# Designing a minibinder against a Shimazuella serine/threonine protein kinase

Target kinase sequence: MPCNFKSKGRIKISIESDPLKRSTISNELSTIKLEKKVDSQEVTVLHIPGTFQIIGVGTDAVVVQHETEPTFVYKIYVDQAVHKCEVEYSIYEQLKDCKTYAVCYEKGPNFLKLSYEKGPTLYQCLEQGVEINPEVIEEVEAAREYARQKGLNPRDIHLGNVIFQDGHAKIIDVSEYRKSGNDNRWEHLVEGYHMFYSYIKGMKIPTFLIETVKKLYKQEEDIARFFTRLRDLLTF

Starting minibinder: MRFSDLDFLSDEFDEYFAEFFEEHGDEFLELKRETGISPRLLFLLFAKGFPANEGFMLRFSPSVRRRAFRLYRAFLDRFA

The two are predicted to dock like this:
């Protein structure tokens, strides 16, 4: 799915911003209390109204969903990371014509209102035995090229932030697209997919195996050695 | 160290397994044919134990599980 299409497949729902509903949700958002301890990998939610469900927790932000807005999520940043909210908003503005990325509808003082992308992550596809078709790989590559053409650095793409949605890919985290350097995570995933996916296609992969492979990847500084060991695991 | 703590992705395991596979190769290849699962992956599953993998392990026949378990125990007896 080429990223240089106009976003005709994205319909902005005109009623998502009902003034009365928006005012109530804005008040509730302001009551959410987050904490980031210096030595913690994830944000802690100290207080959240019962009208919200936590969808995900990250290093600098949490993603929540209001019970009355099932098609949206709010990414809320801790106080010390509020500047990242503005940066990420500007990234979404550059990417808005690429259908593979989530849609940003609104920026608040410490949050972004984003499309809720329904479907399993690629991680969950491995756990559930959902076949990851080659078009998913191709769509992510096209979205990465689109981002490069916008002067962005499409990095930090991994099994946890690509959604499988009806045979298509959705990328749900662009927060590192302004950082320099290449983490090679997606390139390595693509190499691994082409080399090894046929050995596991159709299998429900136990979570501990996925985590073991991730541990090996983090421990091996030489990617060629990592692939040799993964090959040995899968074939002998 | 206890074999359950052995890193099945380590160079040490690779050396042990290569030797063991040469001795038991025909049985490993038969199990691979019957299950579609590599010998190394099979050992990792047994190292995690049956309760942790019950749903996955129950997809194998009792015969497959018995043969795989005997190979795993023989490996432990030899190298642990």

All structures and outcomes here come from computational prediction, not measurement, and real binding may differ.

## 1. Ser38→Val + Phe56→Trp

Ser38→Val + Phe56→Trp ranked worse than the starting design. The binder's loop residue Ser38 had hydrogen-bonded to the backbone of target Leu233 and nestled against Leu234, Thr235 and Phe236, while Phe56, in binder helix 3, touched target Met203. Valine lacks serine's hydroxyl and tryptophan needs more room than phenylalanine, but no reliable pose emerged, and either change could have been responsible.

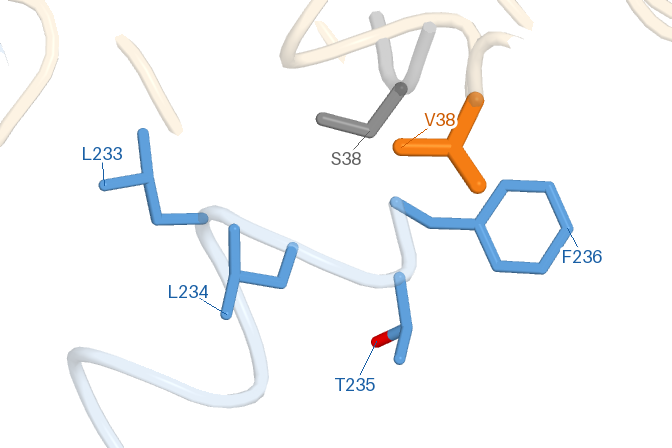
Ser38→Val beside target Leu233, Leu234, Thr235 and Phe236, with the old side chain gray, the new one orange and target residues blue. In every panel, a dashed line is a polar contact in that particular model; the text follows the consensus of the predictions, so the two can differ.

## 2. Asp11→Trp

Asp11→Trp left predicted affinity about the same. Asp11, in binder helix 1, had no consistent target contact, and tryptophan only grazed target Arg229, apparently too lightly to matter. The mutation was not kept.

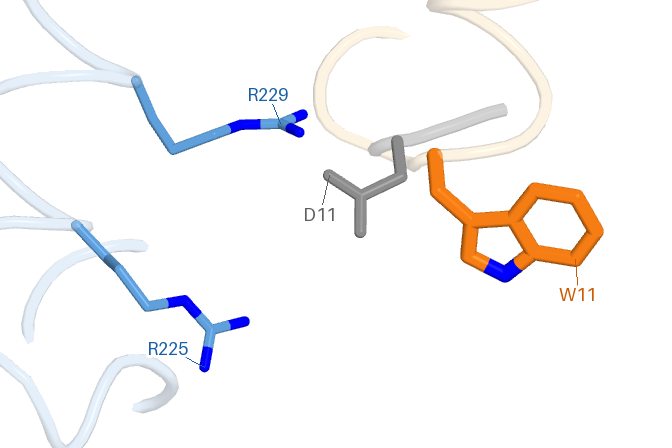
Asp11→Trp with target Arg225 and Arg229.

## 3. Leu41→Lys

The calculation disfavored Leu41→Lys. Leucine had reached from binder helix 2 to target Leu209, and with lysine the model could not place the binder reliably. Putting a charge against a hydrocarbon side chain probably carried a cost for shedding water.

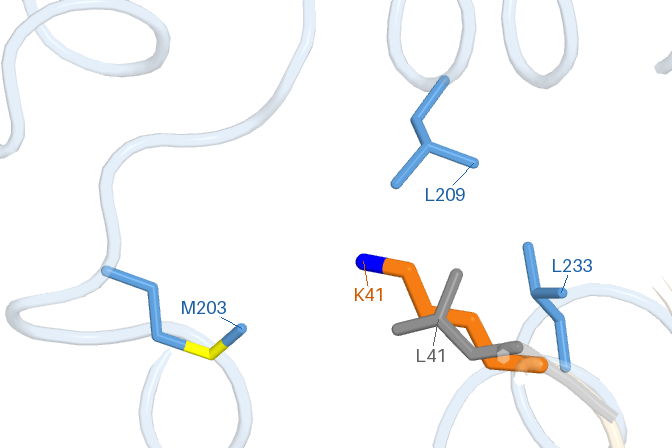
Leu41→Lys, laid onto the earlier design's pose, with target Met203, Leu209 and Leu233.

## 4. Leu9→Phe

With Leu9→Phe, the modelled interface improved. This binder loop residue had rested on target Thr212 and Leu216, with a backbone hydrogen bond to Arg229. Phenylalanine retained all of that and also packed against Arg229 and Leu233, suggesting that the broader ring filled the space between these helical residues more fully. This became the parent sequence.

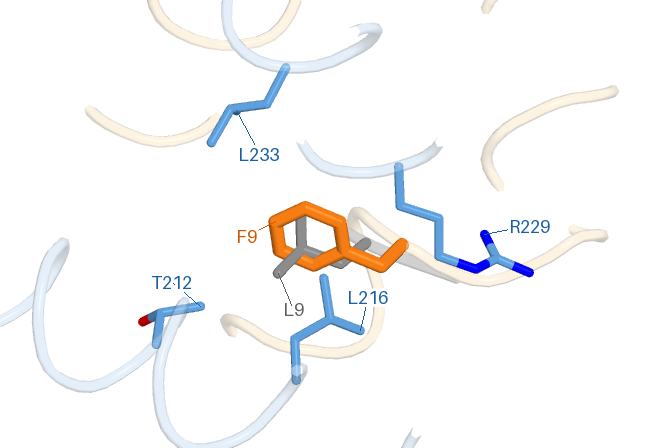
Leu9→Phe among target Thr212, Leu216, Arg229 and Leu233.

## 5. Leu45→Glu

Leu45→Glu scored far below the parent sequence. Leu45, in binder helix 2, had lain against target Phe208, and the variant had no dependable pose. A negatively charged carboxylate is a poor partner for an aromatic face, which may explain the loss.

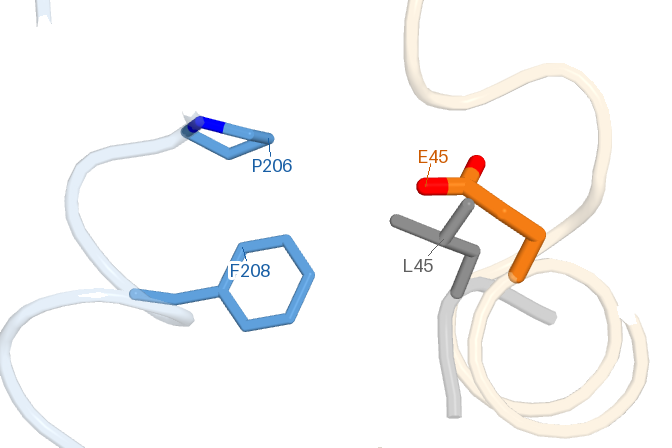
Leu45→Glu near target Pro206 and Phe208.

## 6. Phe9→Trp + Ser38→Met

Predicted affinity was lower for Phe9→Trp + Ser38→Met, and the binder's placement became uncertain. Tryptophan may have outgrown the space between target Thr212, Leu216, Arg229 and Leu233, while methionine could not reproduce serine's side-chain hydrogen bond to the target backbone. Their effects could not be separated.

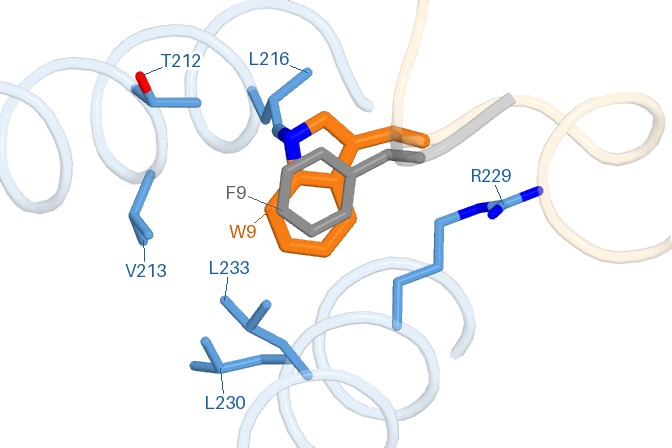
Phe9→Trp among target Thr212, Val213, Leu216, Arg229, Leu230 and Leu233.

## 7. Phe21→Tyr + Gly49→Asp

Phe21→Tyr + Gly49→Asp ranked better. In the parent sequence, Phe21 of binder helix 1 had no persistent target contact, whereas tyrosine met the ring of target Phe236. Binder loop position 49 made no lasting contact as either residue, and a salt bridge from binder Asp11 to target Arg229 disappeared. The aromatic contact may have helped, but neither mutation was tested alone. Both were carried forward.

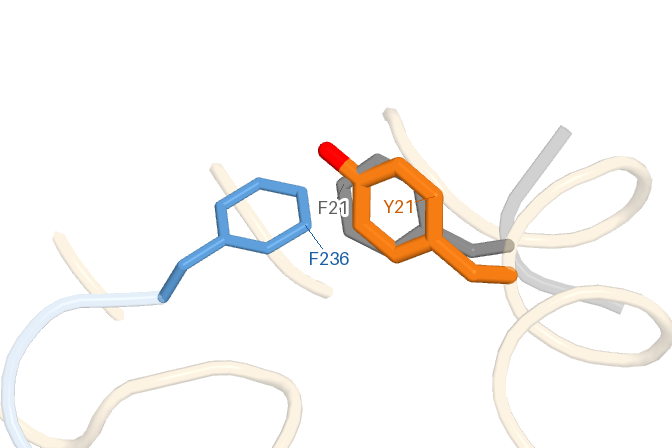
Phe21→Tyr beside target Phe236, with the old binder laid onto the new pose.

## 8. Glu34→Gln

The ranking was essentially unchanged by Glu34→Gln. Neither side chain at this spot in binder helix 1 engaged the target consistently, so removing the charge probably had little to act on. Glu34 stayed.

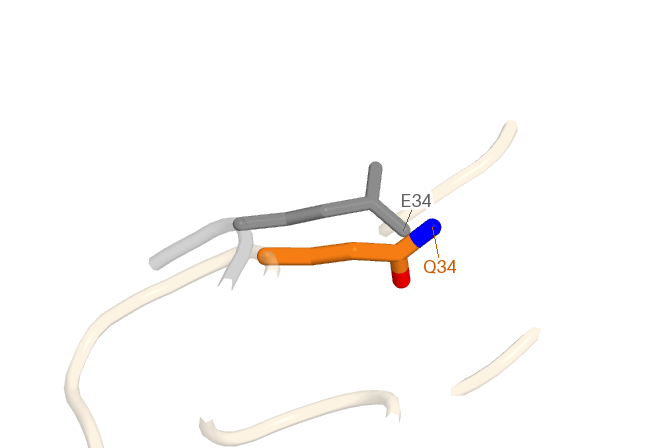
Glu34→Gln, with no target residue close enough to be drawn.

## 9. Ser38→Thr + Leu45→Ala

The modelled interface deteriorated with Ser38→Thr + Leu45→Ala. Threonine preserved the hydrogen bond to target Leu233 but lost touch with Leu234, and alanine still reached target Phe208.

The binder shifted, however. Its Asp5 formed a salt bridge with target Lys215, and its Leu6 met Lys215 and Leu216. Meanwhile, binder Pro39 lost target Phe236, Arg40 lost its backbone hydrogen bond to that residue, and Phe56 left target Met203. The new contacts apparently did not compensate, though either mutation could have caused the move.

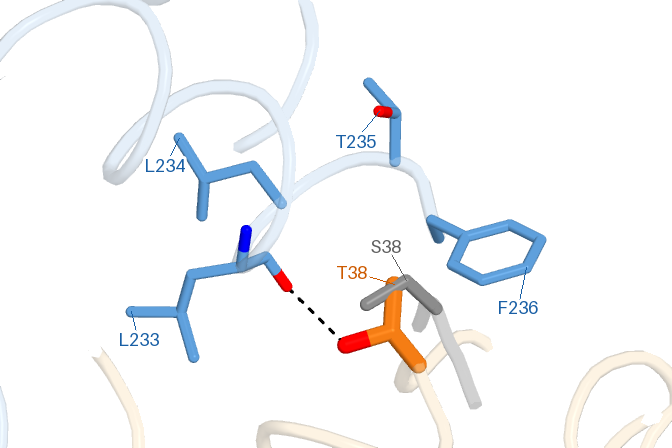
Ser38→Thr beside target Leu233, Leu234, Thr235 and Phe236.

## 10. Leu44→Val

Leu44→Val scored above the parent sequence and was kept. Both side chains contacted target Phe208 from binder helix 2, so the contacts did not explain the gain. The shorter valine may simply have fitted more comfortably.

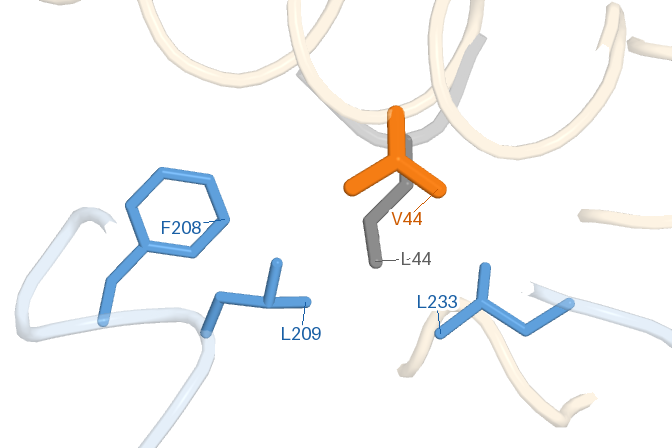
Leu44→Val near target Phe208, Leu209 and Leu233.

## 11. Phe8→Pro

Predicted affinity was higher with Phe8→Pro. Phenylalanine had leaned on target Phe208, whereas proline sat against Thr212. Proline restricts backbone motion, so it may have steadied the binder loop carrying Phe9 while offering a compact nonpolar surface. It joined the parent sequence.

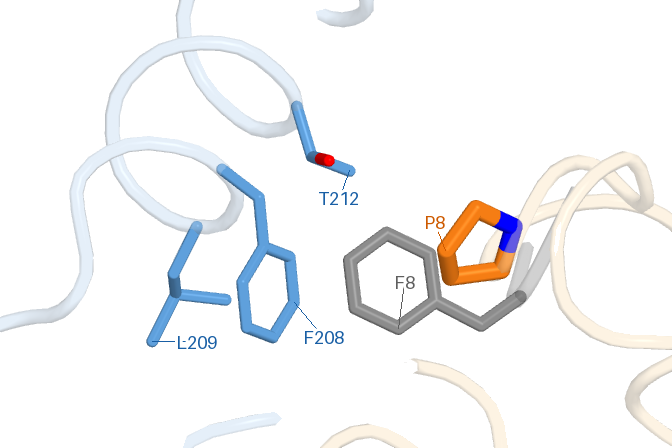
Phe8→Pro with target Phe208, Leu209 and Thr212.

## 12. Pro8→Gln

Pro8→Gln ranked far worse. Where proline had touched target Thr212, glutamine left the complex without a trustworthy pose. Being flexible and polar, it offered neither proline's rigidity nor the nonpolar surface of the earlier phenylalanine, a plausible reason for the drop.

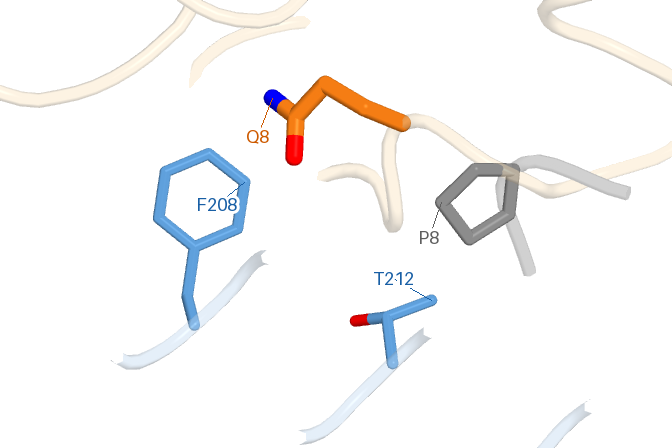
Pro8→Gln near target Phe208 and Thr212.

## 13. Leu45→Trp

Leu45→Trp was strongly disfavored by the calculation. Tryptophan contacted target Met203 in place of Phe208, and the binder moved. Binder Leu41 traded target Leu209 and Leu233 for Leu234, and binder Asn53 lost target Pro206. New contacts from binder Pro8 to target Phe208 and from Phe9 to Val213 did not rescue it. Taken with the glutamate result, this suggested that position 45 needed moderate size as well as hydrophobicity.

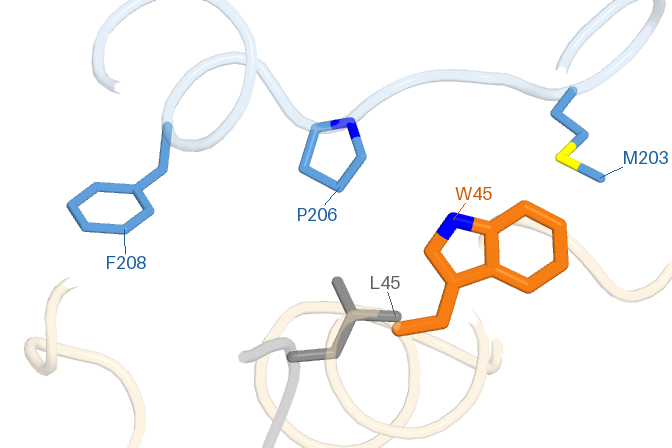
Leu45→Trp with target Met203, Pro206 and Phe208.

## 14. Ser38→Val

On its own, Ser38→Val scored far below the parent sequence. Valine touched target Tyr199 and Phe236 but gave up Thr235 and the hydrogen bond to Leu233. In the shifted pose, binder Leu45 gained target Pro206, while binder Lys32 lost its hydrogen bond to Thr235, Leu41 lost Leu233 and Asn53 lost Pro206.

Serine's hydroxyl probably helped hold the binder in register. Its small size may also have mattered, although the threonine variant, which kept the bond, carried another mutation and could not settle that.

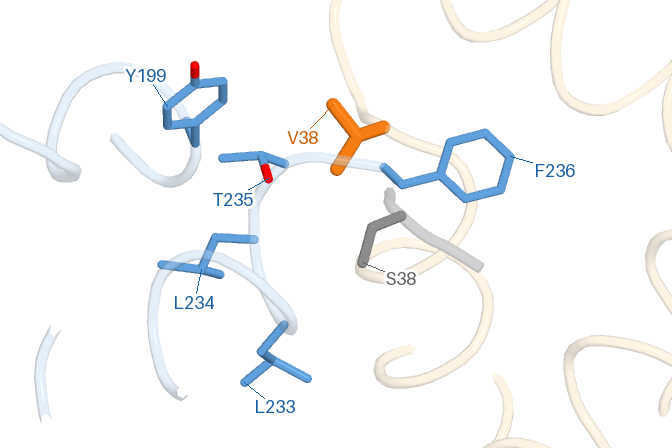
Ser38→Val with target Tyr199, Leu233, Leu234, Thr235 and Phe236.

## 15. Arg40→Tyr

Predicted affinity was much lower after Arg40→Tyr. Both residues touched target Leu233 from binder helix 2, but the pose changed. Binder Phe9 lost its backbone hydrogen bond to target Arg229, and Leu41 came away from target Leu209 and Leu233. Binder Asp7 and Pro8 now met target Phe208, and binder Ile37 met Met203. The rigid ring may not have fitted where arginine's flexible chain did.

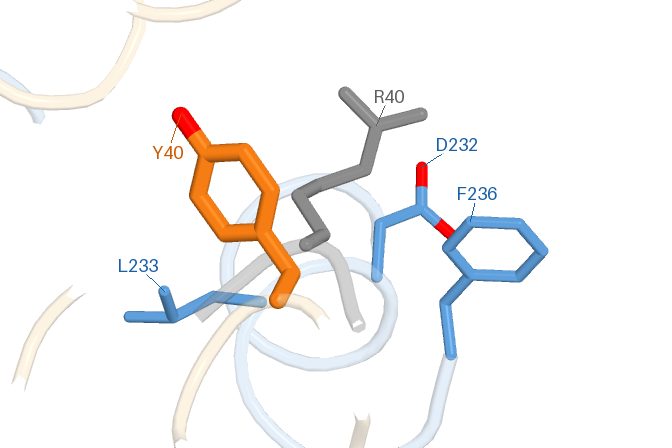
Arg40→Tyr near target Asp232, Leu233 and Phe236.

## The final design

The best design combined Phe8→Pro + Leu9→Phe + Phe21→Tyr + Leu44→Val + Gly49→Asp. It ranked far better than the start and had a confidently predicted interface. In this model, binder Phe17 contacted target Phe236, and Tyr21 was no longer among the contacts.

Final minibinder: MRFSDLDPFSDEFDEYFAEFYEEHGDEFLELKRETGISPRLLFVLFAKDFPANEGFMLRFSPSVRRRAFRLYRAFLDRFA

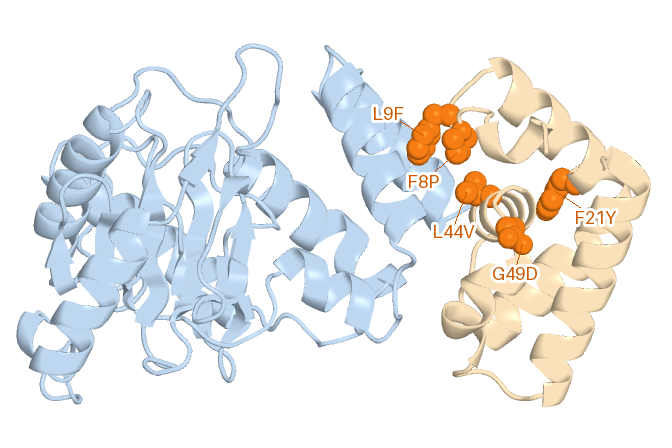
The final complex, with the target pale blue, the binder pale orange and side chains that differ from the start as orange spheres.

## What this target wants from a binder

The predictions favored nonpolar side chains of well-matched size on the target's hydrophobic helices. Binder Phe9 suited the space between target Thr212, Leu216, Arg229 and Leu233, with Pro8 alongside on Thr212. Binder Leu41 covered target Leu209 and Leu233, while Val44 and Leu45 met Phe208, joined by Lys48 and Asn53.

At the target's C-terminal end, the model preferred small, hydrogen-bonding Ser38 and flexible Arg40 on the binder, with Lys32 bonding to the backbone of target Thr235 and Pro39 resting on Phe236. Binder Phe56 and Arg59 covered the target loop around Met203, though neither was tested alone.

The calculations argued against lysine at binder position 41, glutamate or tryptophan at 45, glutamine at 8, valine at 38 and tyrosine at 40. The changes tried at 11 and 34 made little difference. Overall, they favored refining the fit of the existing pose, since every variant seen to shift the binder ranked worse despite gaining new contacts.